Mutating a nanobody against a leucine-binding protein domain-containing protein

The target, a leucine-binding protein domain-containing protein from Alphaproteobacteria: MHFRNVPASPSGKIAVLSSNDDFGRDNIKGLKDGLGDAAGNIVAEVTYETSAPTIDSELVKLKFSGAGIFVNFASAKFAAQAIKKAAEIGWKPVHILHGNSQSISAVLKPAGLENARDIITAGYSKDPADAAWKDDPGLKRFSDFMARHMPGEDQDNSYVVYGYNAAQALVDVLKHCGDDLTRASVMRQAEALNGVHLDMLLPDIALTTSPSDHYPIERMQLQKFDGQNWVRFGSGVEGTLDKK

The starting nanobody, numbered sequentially rather than by an antibody scheme: QVQLVESGGGLVQAGGSLRLSCAASGRTFSTYSMGWFRQAPGKEREFVAAIYSVTEYTYYADSVKGRFTISRDNAKNTVYLQMNSLKPEDTAVYYCAARDSGSGKITDPEGYYYWGQGTQVTVSS

Here is the predicted structure of the unmutated complex.
Amino acid sequence: MHFRNVPASPSGKIAVLSSNDDFGRDNIKGLKDGLGDAAGNIVAEVTYETSAPTIDSELVKLKFSGAGIFVNFASAKFAAQAIKKAAEIGWKPVHILHGNSQSISAVLKPAGLENARDIITAGYSKDPADAAWKDDPGLKRFSDFMARHMPGEDQDNSYVVYGYNAAQALVDVLKHCGDDLTRASVMRQAEALNGVHLDMLLPDIALTTSPSDHYPIERMQLQKFDGQNWVRFGSGVEGTLDKK
Amino acid sequence: QVQLVESGGGLVQAGGSLRLSCAASGRTFSTYSMGWFRQAPGKEREFVAAIYSVTEYTYYADSVKGRFTISRDNAKNTVYLQMNSLKPEDTAVYYCAARDSGSGKITDPEGYYYWGQGTQVTVSS
Repeated sequence: MHFRNVPASPSGKIAVLSSNDDFGRDNIKGLKDGLGDAAGNIVAEVTYETSAPTIDSELVKLKFSGAGIFVNFASAKFAAQAIKKAAEIGWKPVHILHGNSQSISAVLKPAGLENARDIITAGYSKDPADAAWKDDPGLKRFSDFMARHMPGEDQDNSYVVYGYNAAQALVDVLKHCGDDLTRASVMRQAEALNGVHLDMLLPDIALTTSPSDHYPIERMQLQKFDGQNWVRFGSGVEGTLDKK
Repeated sequence: QVQLVESGGGLVQAGGSLRLSCAASGRTFSTYSMGWFRQAPGKEREFVAAIYSVTEYTYYADSVKGRFTISRDNAKNTVYLQMNSLKPEDTAVYYCAARDSGSGKITDPEGYYYWGQGTQVTVSS
């Protein structure tokens, strides 16, 4: 992914927030790999400790870097704090949010929905708290499942959505095995997913695998938050994971 | 920001009915899942009913299931609690609340950030 064509303030300077752990380091590596020659535009890399009570000082450092682009790799709790703090200190960069922190109910609402306006993310799952999916049959099936099997659990929880999609994928694999439930048969079917659609995946996202490619999702959808909903834009963004 | 104001409470005989209303102000009312809680004197606040913002699925405490119905009208920024077959045990201050967090259970009051002032419901025997 190249950031050369992203319109920005007078600088194409990038500030990055990440956790001080392997997750954060992998995200930073992926960003630099995707930027290629433009990685030199990263003018600040600020990390936080997951044990920290707040990240207020980290956000101040990021603002004072002079960056017009903010890449937010924080986890849900700290992503919400970062969004809220950026608004409080009047910092209005082009804000790019990691897809793992895009939950309206867990991140954007606690941060304040108006504070999250214009944030950009790339993702592959439907958000059950996003009214864009109100009449979606996949959401209805998900919600019916939750009401029947997990009453009282919060249907807006993004981890529940992930679990539902993962279980649905496993059921698809097992159905294709038929009566042959050997380890070899299960692996063969898991390596042969061919455009499998799941209820809570975005419409243009499907699972595809092969014996040499065990990454079932290689395309994400860009979305921009309008203060209420994630509005999809652009033609999907293809990501290439490190296979080393 | 959401502000919530309950109304419709009062005195009613056992077996009677009341309809509570919760008027909300704010541009984003339709994005919040809503709940009703109640608190009797000397007791902790307890969950009564909830309705999800997008799917409008409902969930009820066992003690009110079949007797109470939660609904919402996003055009009027209002959530309702229709209470039928009222019992003296239903006597409490009833609170409307808007849900902020998607973690845990829909019954957990800590997931609700915005609260109304409450309306008294008294059920006489």

Every structure and outcome here is a computed prediction, not a laboratory measurement.

1. Problem: Is Thr107Ser neutral for predicted binding? Solution: No, it is beneficial. Neither side chain at this CDR3 position keeps hold of the target. Binder Thr31 newly rests against target Leu113, but the contacts do not explain how removing a methyl group brings that about. This candidate becomes the baseline.

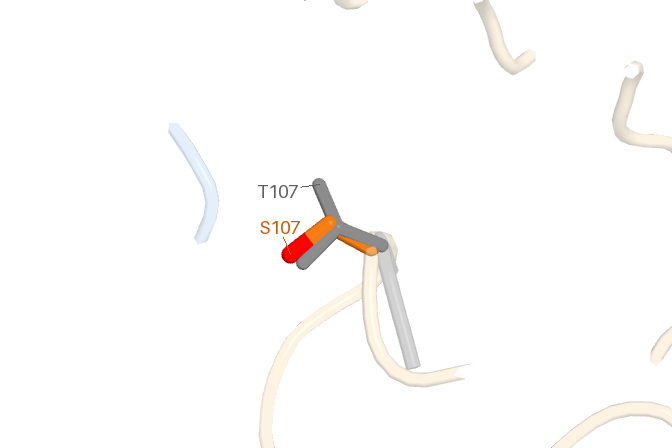
Thr107Ser has no target residue near enough to draw; close-ups show old side chains in gray, new ones in orange and target residues in blue. Only one of the repeated predictions is pictured each time, with dashes for its possible hydrogen bonds; the description keeps to bonds found in a majority of the models.

2. Problem: Would Thr55Phe disrupt binding? Solution: Yes, predicted binding is severely disrupted. In CDR2, Thr55 sits against the target's helical Leu139 and Ser143, whereas the mutant cannot be placed reliably. The ring is probably too bulky for that spot, and Thr55 stays.

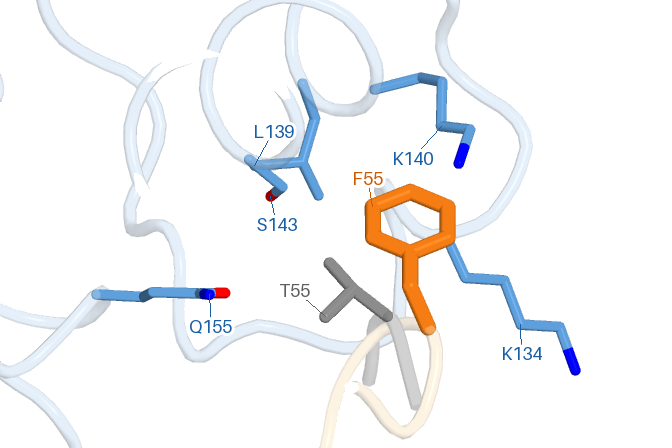
Thr55Phe is shown with target Leu139, Lys140 and Ser143.

3. Problem: Is the nanobody a worse binder than the baseline after Val54Leu+Gly102Phe? Solution: Yes, it is predicted to bind far worse. Val54 in CDR2 nestles against target Ala129, Asp130, Ala131 and Lys134, while Gly102 in CDR3 hydrogen-bonds backbone to backbone with target Asn157. Enlarging both leaves no dependable binding mode. Either could cause crowding, and neither is kept.

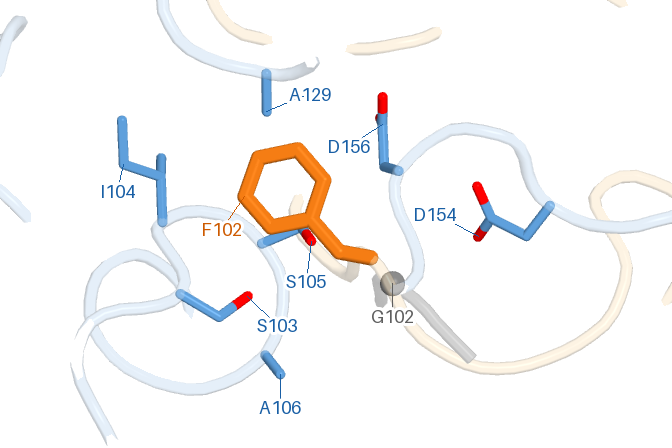
Gly102Phe is overlaid on the earlier pose, near target Ser105, Ala106 and Asp156.

4. Problem: Should Tyr52Asn+Asp100Ser be considered a gain-of-binding variant? Solution: Yes, it gains predicted binding. In CDR2, Tyr52 hydrogen-bonds to the backbone of target Glu153 and Gln155. The shorter Asn52 bonds to target Asp156 instead, and binder Tyr59 takes over the backbone partners. Binder Tyr57 moves from target Ser143 and Asp144 to Gln155. In CDR3, Asp100 leans on target Lys109, which Ser100 only grazes. Neither mutation is tested alone, so credit cannot be assigned; both enter the baseline.

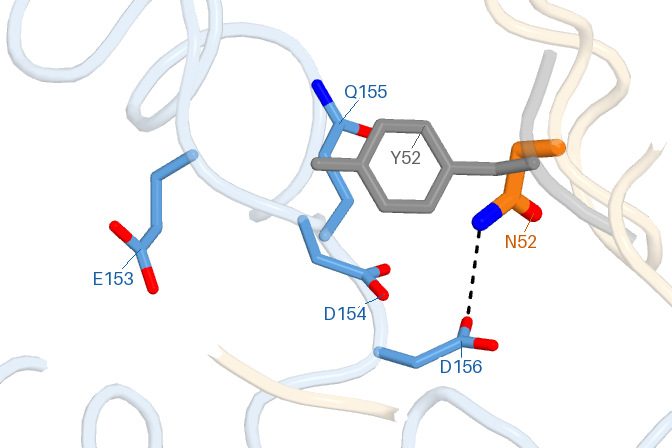
Tyr52Asn appears beside target Glu153, Gln155 and Asp156.

5. Problem: If we swap in Tyr57Trp+Ile106Tyr, does the binder hold on any differently? Solution: Yes, its predicted hold is far weaker. Tyr57 in CDR2 lies against target Ala147 and Gln155; Ile106 in CDR3 touches target Asp154 and shares a backbone hydrogen bond with target Gly152. With the larger aromatics, no trustworthy complex emerges, perhaps because one or both lack room. The baseline stands.

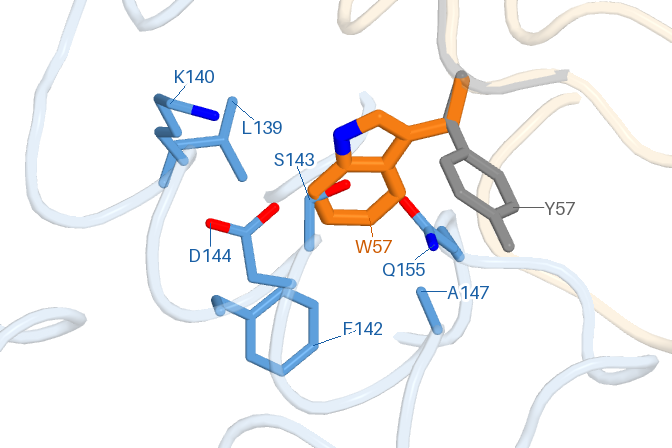
Tyr57Trp is laid onto the earlier pose, near target Ser143, Ala147 and Gln155.

6. Problem: Any binding penalty from Gly102Ile? Solution: Yes, a penalty is predicted. Isoleucine touches target Ser105, Ala106, Asp156 and Asn157, but glycine's backbone bond to Asn157 disappears, as do binder Gly104's bonds to target Glu153 and Asp154. A greasy side chain on this mostly polar patch seems a poor exchange for close backbone pairing. Gly102 remains.

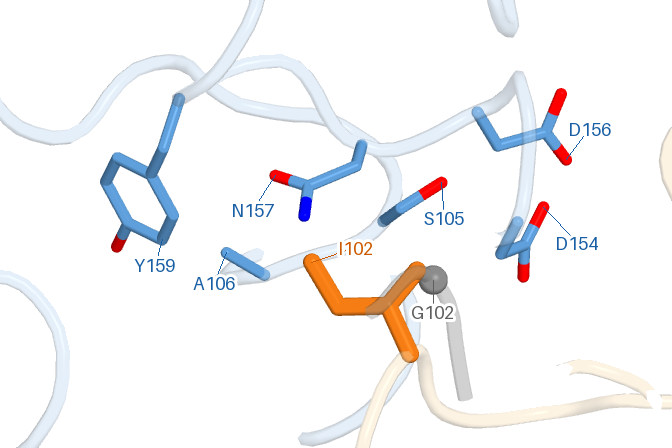
Gly102Ile is drawn with target Ser105, Ala106, Asp156 and Asn157.

7. Problem: Is Tyr57Asp a neutral change for binding? Solution: No, it is predicted to be highly detrimental. The CDR2 ring that covers target Ala147 and Gln155 is gone, and the binder's placement becomes uncertain. Lost packing and a negative charge near an acidic surface are both plausible causes. Tyr57 is retained.

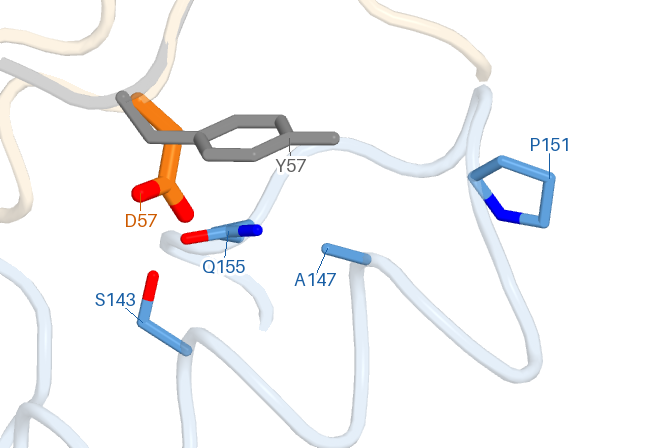
Tyr57Asp is superimposed on the earlier pose, with target Ala147 and Gln155.

8. Problem: Would Ser33Glu+Gly102Phe disrupt binding? Solution: Yes, modelled binding suffers greatly. Ser33 in CDR1 skims target Asp156, and binder Gly102 bonds to target Asn157; the double mutant finds no convincing arrangement. Glutamate may repel Asp156 and phenylalanine may displace CDR3, but their effects cannot be separated. Both are dropped.

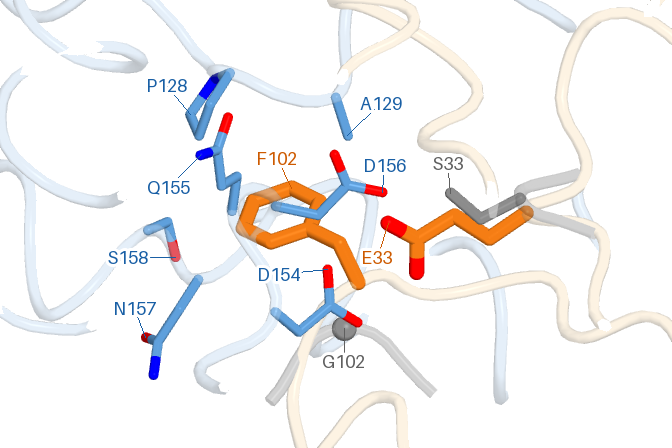
Ser33Glu+Gly102Phe is overlaid on the earlier pose, near target Asp154, Asp156 and Asn157.

9. Problem: Does Ser33Asn make a worse binder than the baseline? Solution: No, it is predicted to bind better. Serine's marginal contact with target Asp156 becomes a hydrogen bond, joining the one from binder Asn52. The neutral amide apparently supplies the reach that serine lacks. Asn33 joins the baseline.

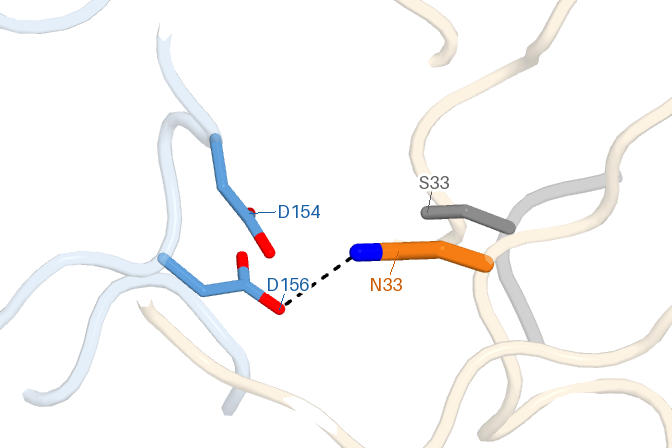
Ser33Asn is shown beside target Asp154 and Asp156.

10. Problem: Should Gly104Ala count as a gain-of-binding variant? Solution: No, it loses predicted binding. The backbone of Gly104 in CDR3 hydrogen-bonds to target Glu153 and Asp154, which alanine merely brushes. Binder Tyr59 also loses its bond to Glu153. Even a methyl group may obstruct the close approach or restrict the loop's shape, so Gly104 stays.

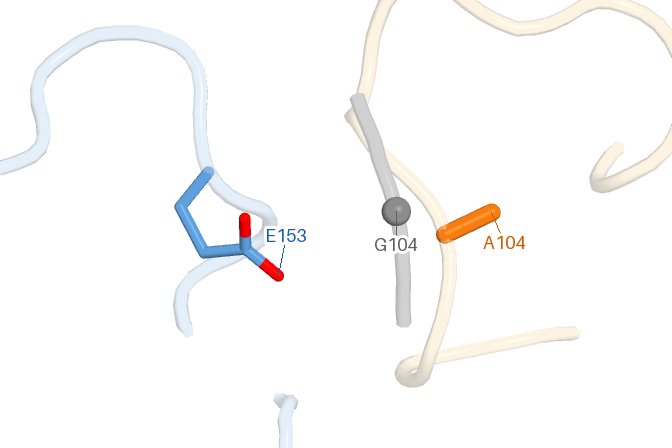
Gly104Ala appears with target Glu153.

11. Problem: With Asn33Arg swapped in, does the binder hold on any differently? Solution: Yes, it is expected to hold far less well. Arginine replaces the hydrogen bond to target Asp156 with salt bridges to Asp154 and Asp156, but approaches the target's positive Lys109. Binder Asn52 loses its bond to Asp156, and binder Ile106 comes off Asp154. Repulsion and disturbed neighbours probably outweigh the salt bridges. Asn33 is kept.

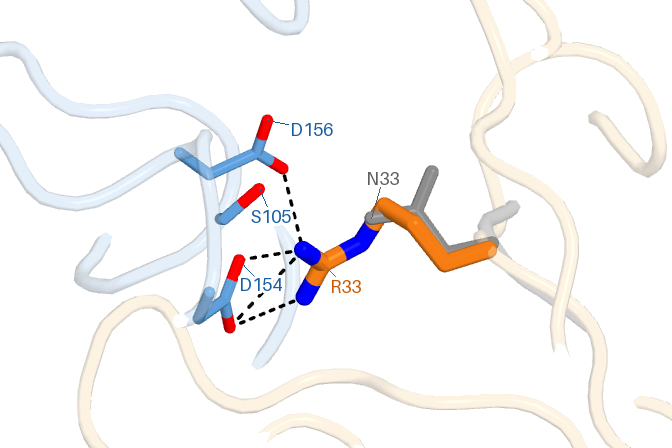
Asn33Arg is drawn with target Ser105, Asp154 and Asp156.

12. Problem: Is there a binding penalty from Arg99Lys? Solution: Yes, there is a computed penalty. Both CDR3 side chains form a salt bridge with target Asp154, but only arginine also presses against it. Its broad, flat guanidinium group seems to offer a fit that charge alone cannot. Arg99 remains.

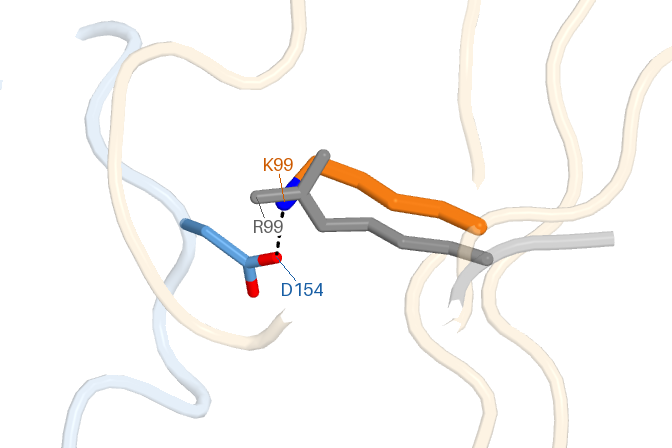
Arg99Lys is shown with target Asp154.

13. Problem: Is Val54Tyr+Tyr57Ile neutral as far as binding goes? Solution: No, the prediction is strongly detrimental. In CDR2, Tyr54 keeps valine's partners, reaches target Leu139 and bonds to the backbone of target Pro128 and Asp130. Ile57 keeps target Gln155 but loses Ala147. Binder Thr55 also leaves Leu139, and binder Tyr59 loses its bond to target Glu153. These losses may outweigh the new bonds, though neither mutation can be blamed alone. The baseline is unchanged.

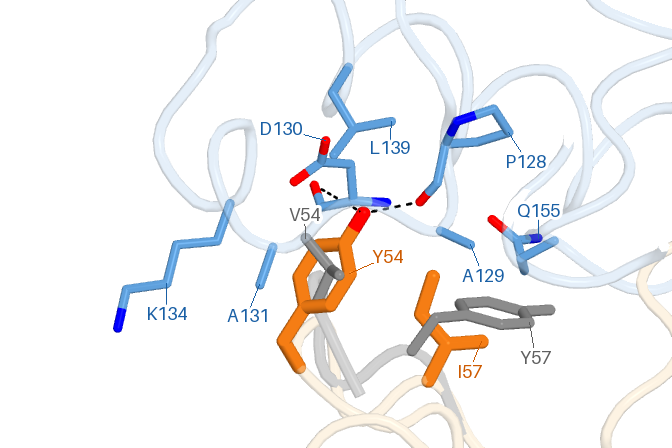
Val54Tyr+Tyr57Ile appears with target Pro128, Asp130, Leu139 and Gln155.

14. Problem: Would Ser100Asp+Ser101Arg disrupt binding? Solution: Yes, predicted binding weakens. In the current baseline, Ser100 in CDR3 rests on target Lys109, which aspartate scarcely meets despite its opposite charge. Arg101, like serine, only skirts target Ser105 and Asp154, so neither new charge earns a salt bridge. Binder Lys105 and Tyr113 lose target Gly152 and Pro110, respectively. Both serines stay.

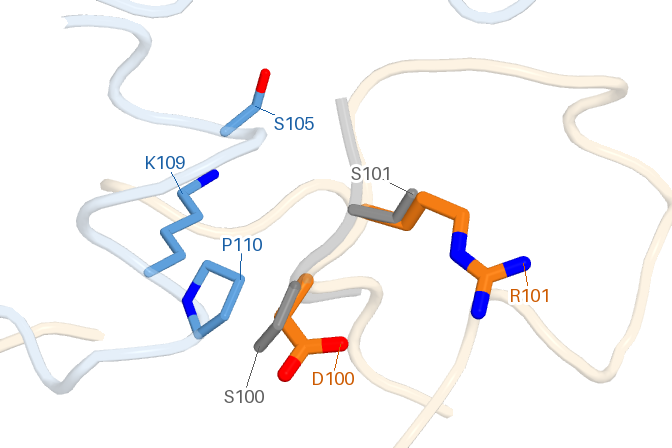
Ser100Asp+Ser101Arg is drawn near target Ser105, Lys109 and Pro110.

15. Problem: Is the binder worse than the baseline after Ser103Lys+Gly104His? Solution: Yes, it is modelled to bind much worse. In CDR3, Lys103 gives up serine's faint contacts with target Glu153, Asp154 and Asn157, while His104 loses glycine's backbone bonds to the first two. This echoes Gly104Ala, although lysine may add to the damage. Neither is carried forward.

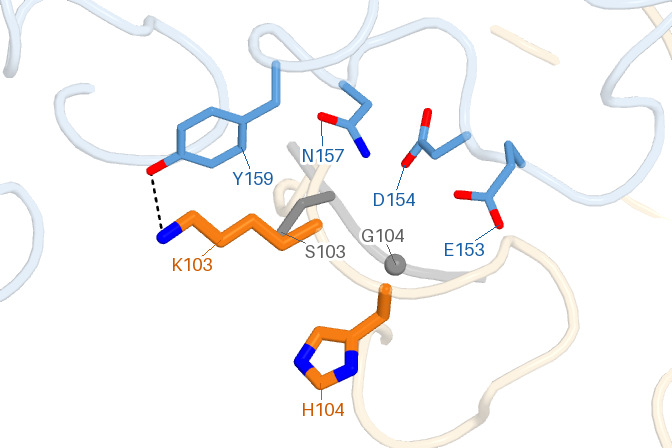
Ser103Lys+Gly104His is shown with target Glu153, Asp154 and Asn157.

16. Problem: Any binding penalty from Ser101Met? Solution: Yes, a penalty is expected. Both CDR3 side chains only graze target Ser105 and Asp154, so direct contacts explain little. Binder Lys105 and Tyr113 lose the same contacts as in candidate 14, suggesting that a long residue at position 101 shifts the loop. Ser101 is retained.

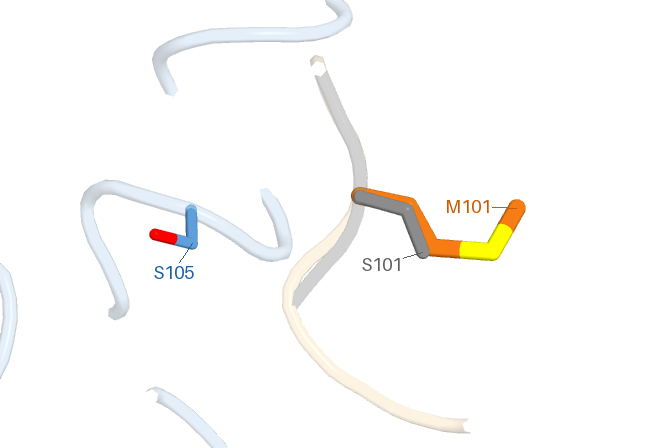
Ser101Met appears beside target Ser105.

The best design is candidate 9, carrying Ser33Asn+Tyr52Asn+Asp100Ser+Thr107Ser. It has a confidently modelled interface and is predicted to bind far better than the start.

Its sequence: QVQLVESGGGLVQAGGSLRLSCAASGRTFSTYNMGWFRQAPGKEREFVAAINSVTEYTYYADSVKGRFTISRDNAKNTVYLQMNSLKPEDTAVYYCAARSSGSGKISDPEGYYYWGQGTQVTVSS

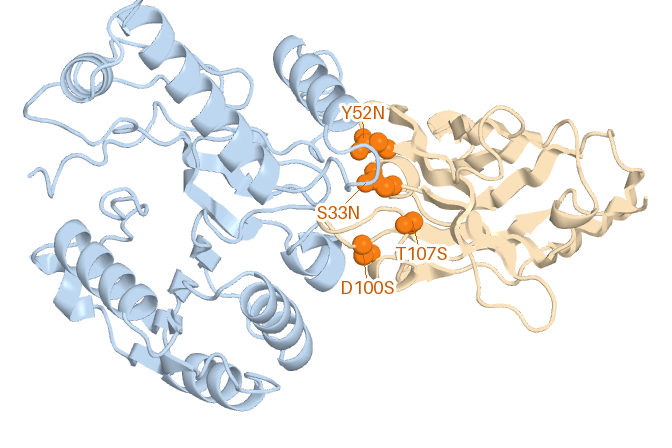
The final complex shows the target in pale blue and the binder in pale orange, with mutated side chains as orange spheres.

The predictions favor a binder that closely follows the target's acidic loop from Gly152 to Asn157. Neutral amides at binder positions 33 and 52 bond to target Asp156, and binder Arg99 pairs with target Asp154. Binder Tyr59 and the backbones of Gly102, Gly104 and Ile106 supply further hydrogen bonds, with glycine preferred at both 102 and 104.

Around this core, they favor compact Val54 and Thr55 against the target's Ala129 loop and Leu139, and Tyr57 against target Ala147 and Gln155. Binder Thr31 and Tyr32 meet target Lys109, though neither is varied. Serine is favored at binder positions 101 and 107 and, less certainly, at 100.

They disfavor added bulk at binder positions 55, 101, 102 and 104, aspartate at 57, and arginine at 33. On this target, new contacts, even salt bridges, tend not to improve predicted binding when they cost the hydrogen bonds of that core.